Engineer: The target is a CENP-V/GFA domain-containing protein from Burkholderiaceae: MSEIQGGCLCGAVRYESADTAITSVVCHCSQCQKQSGSAFSINLVVPAAGFRVIASALATYHDVGDSGLAVLRHFCTRCGSPVYSELDANPGVVAVKAGTLDDPSRVHPQLHMWRDSAQPWVEIADDAVCFPRNAVA

The starting nanobody is: EVQLVESGGGLVQAGGSLRLSCAASGSIENIYLVGWYRQAPGKQRVVVASISSDGSIYYSNSVKGRFTISRDNAKNTVYLQMNSLKPEDTAVYYCWLQLIGDSHYWGQGTQVTVSS

Co-folded model of the target and the binder:
């Protein structure tokens, strides 16, 4: 049975992951702010090998990350939901947008990336693990 | 449950060195990310250095070239070698660790004081 399941607002994009999540991350970068329409994105990182998508209305925005490598941002063309991203800098994983999970209450992110870009009106817990930008690998 | 115990802090004169240790015990299989934070009086806790499961290492700009993070898997211990210490390095240094699956833990901290 798949451990993780979710999809877009309208149901035209569905996904599942056979594996447990590696980590969850709050990303404050400006691209994540714009793509999510929010102050940040929350990403559940899962292995790519066990990730499967069934979709009738999926499209991809080809973006470029800080490394200069591609970031493929997948979204639903019917309802607009951003669903998941693939990163050429880390092709072994998929970053799932946590708000698209069937049960997003299971996500407990304490890891924050791009803290330097965080909006000043966003409160971040004193004990959060924050990096100014990426935790460069 | 995971417990983290920091040691190696103390008082040192500027230009000196200290080596911090963080011993991890308990259910510590599958470490994803481990590292060191510091918090100066009246300031936010900030990242100093980290090491990921694939061996990739991060250093903040303020310590790069002076501090070295390393890991001894046999002893489940993470080290921070701090050389060329400056008064602005004075802080409580915290070890932290994240397991695969989002479990994360903090140590209680160890004081480092660098006098001029």

Where do they meet?

Analyst: Mainly at the target's strand residues I22, T23, L111 and V129 to F131, and nearby loops. Numbering is sequential along each chain, not by an antibody scheme. Structures and outcomes are computed, not measured, each effect reflecting how a prediction rates the interface.

Engineer: What does W96K/H104T in CDR3 do?

Analyst: It is predicted to weaken binding. W96 originally rests on the target's V129, and H104 hydrogen-bonds to the target's Q110. The variant has no reliable pose, perhaps because lysine brings charge to a nonpolar contact.

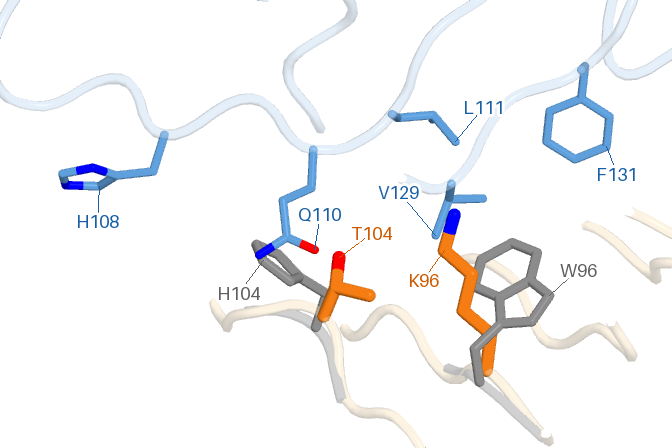
W96K/H104T overlaid on the earlier pose, with old side chains gray, new ones orange and target residues, including Q110 and V129, blue. In every panel, a dashed line is a polar contact in that particular model; only those that persist from model to model count as bonds in the text.

Engineer: And S53G/D54G/H104I?

Analyst: A predicted loss. The two CDR2 positions have no stable contacts to lose, while isoleucine cannot reproduce histidine's side-chain hydrogen bond to target Q110. Without a dependable pose, the cause stays open.

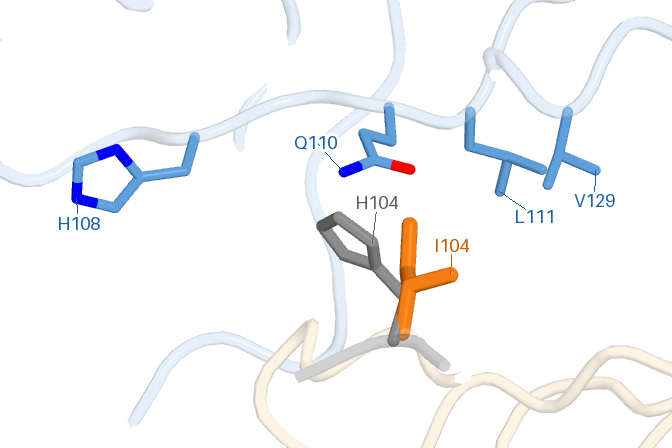
H104I overlaid on the earlier pose, near target Q110, L111 and V129.

Engineer: What about D54G/Y58E, both in CDR2?

Analyst: Predicted binding weakens, and the placement becomes uncertain. Y58 lies against the target's F131, so trading its ring for a carboxylate plausibly removes useful aromatic packing.

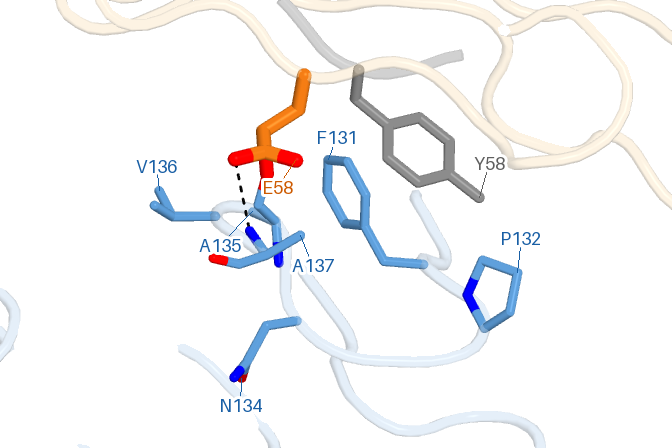
Y58E beside target F131 and A135.

Engineer: How does G101Q/D102S fare in CDR3?

Analyst: It gives a predicted loss, with no trustworthy pose. G101 pairs backbone to backbone with target A21 and I22, while D102 hydrogen-bonds to target T23 and S24. Either substitution could disturb that network.

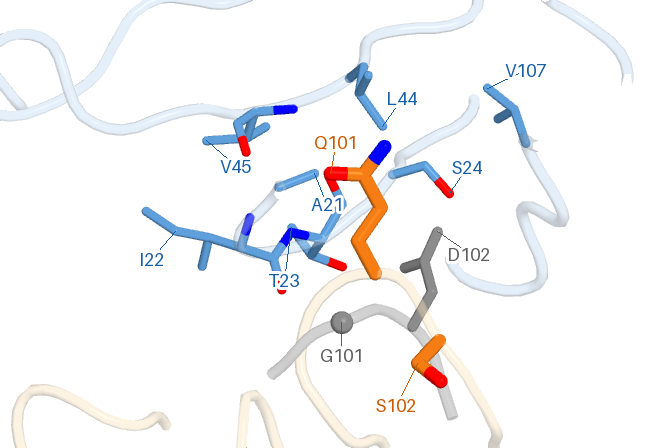
G101Q/D102S overlaid on the earlier pose, beside target A21 to S24.

Engineer: What comes of L33M/S53G/D54G?

Analyst: A predicted gain, making this the current lead. In CDR1, L33 touches target L111 and F131; flexible methionine keeps F131 and trades L111 for A135. The glycines make no lasting contacts. Methionine is a plausible contributor, but this step doesn't isolate it.

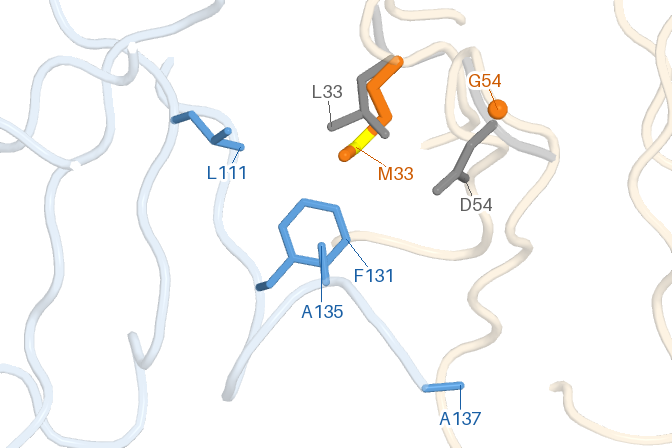
L33M and D54G, with target L111, F131 and A135.

Engineer: On that lead, what does W96Q/D102S do?

Analyst: It is predicted to weaken binding greatly, leaving no clear pose. It removes both the ring against target V129 and the carboxylate beside target S24, so packing and hydrogen bonding may suffer together.

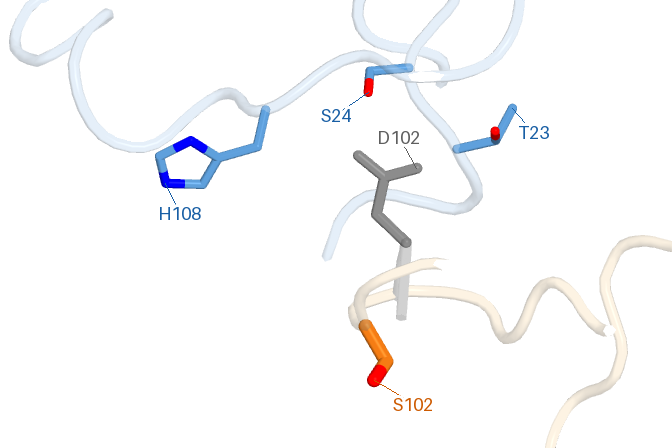
D102S overlaid on the earlier pose, near target T23 and S24.

Engineer: And Y58I/G101L?

Analyst: A large predicted loss, with the new contacts unresolved. The lead's Y58 covers target F131 and A135, which isoleucine may do less well. Leucine could also hinder the backbone pairing that glycine makes with target A21 and I22.

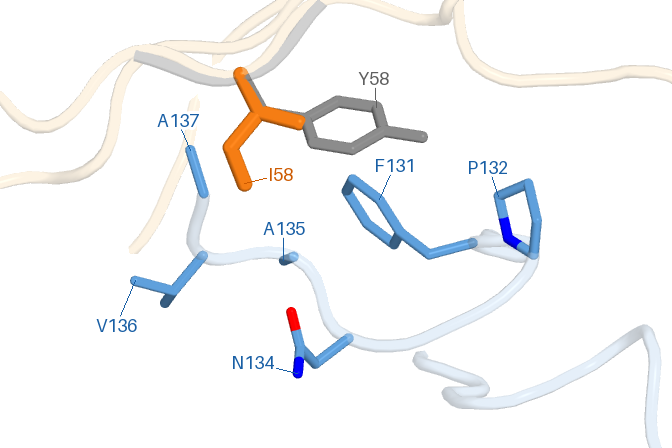
Y58I overlaid on the earlier pose, near target F131 and A135.

Engineer: What happens with Y32T/I100F/H104W?

Analyst: Binding is predicted to weaken. In the lead, CDR1's Y32 meets target I22 and T23, I100 shares I22, and H104 meets target Q110. Shrinking one side chain while enlarging two may spoil the fit, though no reliable pose shows how.

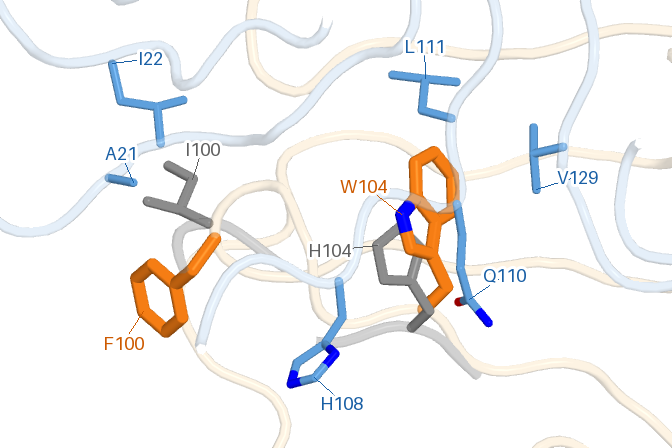
I100F and H104W overlaid on the earlier pose, near target I22 and Q110.

Engineer: How about I28V/E29S/H104L?

Analyst: That is a predicted loss, without a settled pose. Neither CDR1 position steadily touches the target beforehand, whereas H104 leans on target Q110. The contacts don't establish which substitution matters.

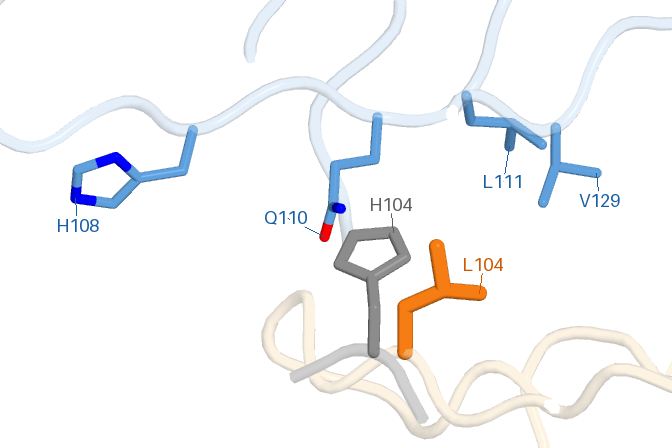
H104L near target Q110, L111 and V129.

Engineer: And G101D/D102Y?

Analyst: Predicted binding weakens sharply, and no convincing placement emerges. Aspartate restricts the backbone that pairs with target A21 and I22, while bulky tyrosine may break the hydrogen bonds to target S24.

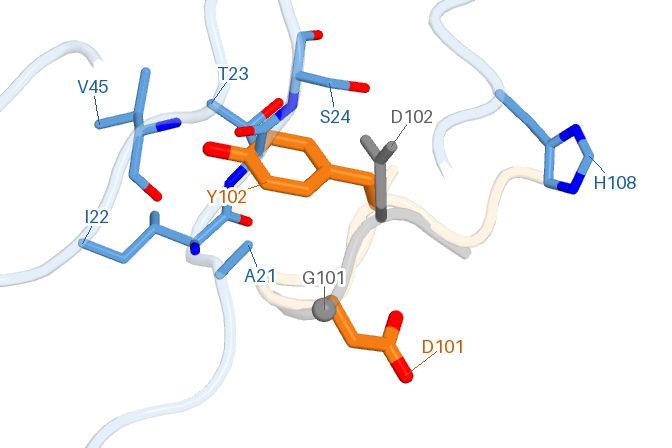
G101D/D102Y overlaid on the earlier pose, beside target A21 to S24.

Engineer: What does E29S/Q98T give?

Analyst: It is predicted to strengthen binding and becomes the current lead. Position 29 still has no steady contact. In CDR3, Q98's hydrogen bond to target T23 gives way to threonine just grazing target T23 and L111. Elsewhere, W96 gains target F131, W106 gains target Q110, and D102 pairs its backbone with target I22. The benefit may come from that wider resettling.

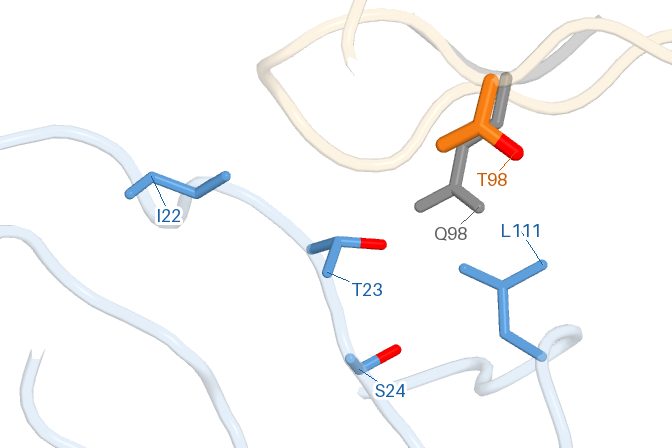
Q98T near target T23 and L111.

Engineer: What about S52T/S103K, in CDR2 and CDR3?

Analyst: A predicted gain, and both carry forward. Neither position steadily contacts the target, before or after. The binder's D102 and H104 gain hydrogen bonds to the backbone of target H108, while framework R45 loses its packing against target D127. The effect appears indirect.

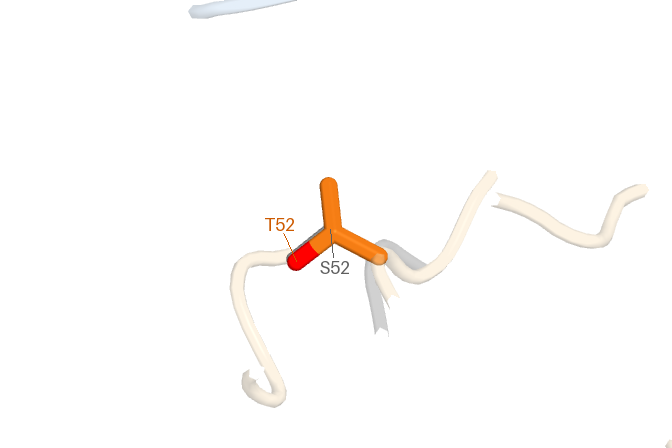
S52T, with no target residue close enough to draw.

Engineer: And Y32H/G101R?

Analyst: This brings a large predicted loss, with no dependable pose. Y32 now spans target I22, T23 and L111, which the smaller, more polar histidine may cover poorly. Arginine could crowd the backbone pairing with target A21 and I22.

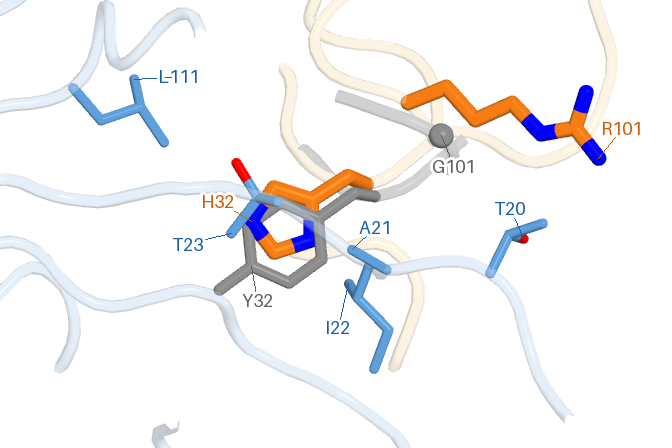
Y32H/G101R near target A21, I22, T23 and L111.

Engineer: How does Y58E/H104S compare?

Analyst: It is predicted to weaken binding greatly. Y58's ring leaves target F131 and A135, and small serine replaces a histidine that reaches target H108 and Q110. Lost packing is a likely cause, although the variant's placement is uncertain.

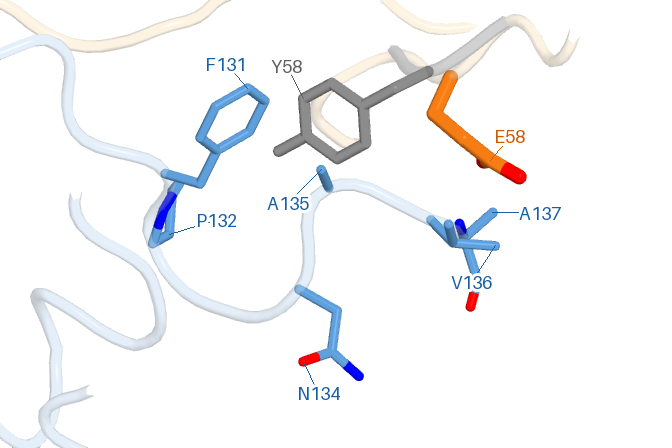
Y58E overlaid on the earlier pose, near target F131 and A135.

Engineer: What follows from V34T/T98Q/H104I?

Analyst: A predicted gain, giving a new current lead. I104 gives up histidine's bond to target H108, but nestles against target Q110, L111 and V129 and hydrogen-bonds to Q110 through its own backbone. A branched hydrocarbon plausibly suits that largely nonpolar patch. Q98 regains its bond to target T23, while CDR1's position 34 still lacks steady contact.

In the framework, Y37 gains a bond to the backbone of target A128, while Q44, R45 and V46 each lose a contact. H104I also appeared in an earlier predicted loss, so its value may depend on the accompanying substitutions.

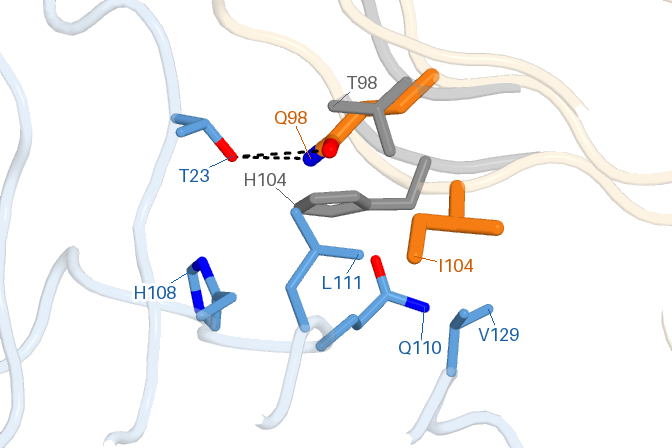
H104I and T98Q with target T23, Q110, L111 and V129.

Engineer: And Y32W/G101L?

Analyst: The predicted loss is large, and the pose unresolved. Tryptophan may be too big for Y32's place against target I22, T23 and L111, or leucine may disrupt G101's backbone bond with target I22.

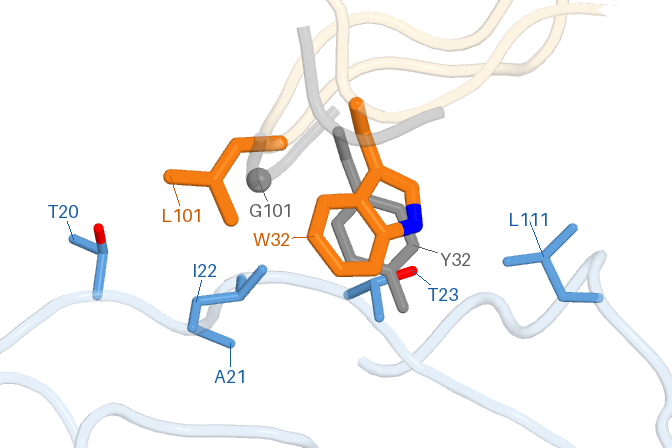
Y32W/G101L near target I22, T23 and L111.

Engineer: What does S50Y/I57P/I104L do?

Analyst: It is predicted to weaken binding. L104 keeps isoleucine's contacts. In CDR2, Y50 retains serine's contact with target F131, adding target A135 and a bond to target V136's backbone. However, Y58 shifts from F131 and A135 to V136, and proline loses I57's faint touch on target A137. The new ring may displace Y58, or proline may distort the backbone.

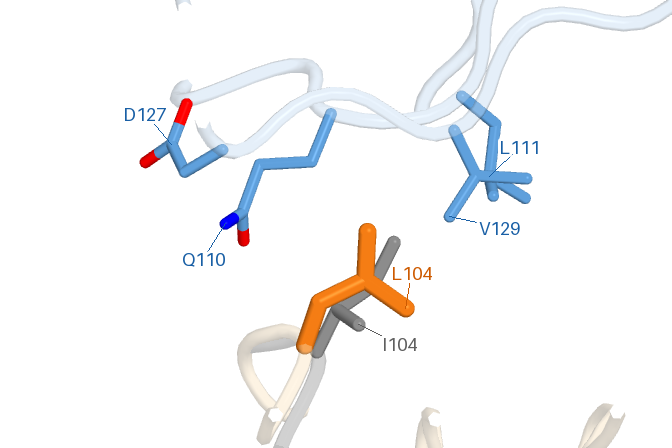
I104L near target Q110, L111 and V129.

Engineer: Which design is best overall?

Analyst: The one carrying E29S/L33M/V34T/S52T/S53G/D54G/S103K/H104I, with Q98 restored. It shows a large predicted gain over the start, and its modelled interface is moderately confident: EVQLVESGGGLVQAGGSLRLSCAASGSISNIYMTGWYRQAPGKQRVVVASITGGGSIYYSNSVKGRFTISRDNAKNTVYLQMNSLKPEDTAVYYCWLQLIGDKIYWGQGTQVTVSS

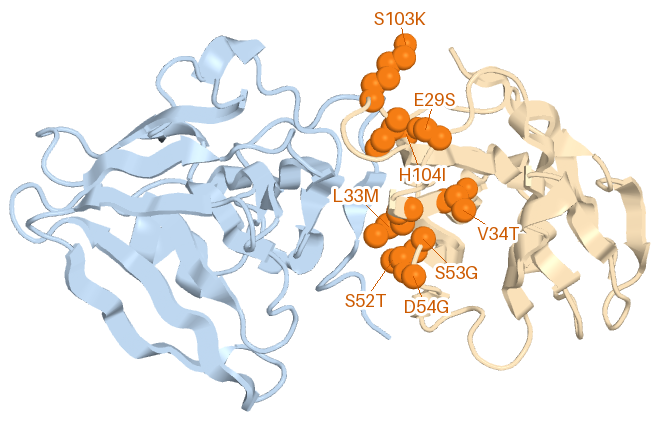
The final complex, with the target pale blue, the binder pale orange and side chains that differ from the start as orange spheres.

Engineer: So what does this target want from a binder?

Analyst: The predictions favor nonpolar and aromatic cover for target L111, V129 and F131, supplied by the binder's M33, Y37, V47, Y58, W96, I104 and W106. Framework Y37, R45 and W106 add hydrogen bonds to the target's backbone. Around target I22 and T23, the predictions favor Y32 and I100 for packing, polar Q98 for a hydrogen bond, though threonine is tolerated, and G101 for backbone pairing.

They disfavor replacing G101, changing the rings at binder positions 32, 58 and 96, replacing D102, or crowding position 50. Each of those substitutions came with others, so the individual cautions are inferences, with keeping G101 the best supported.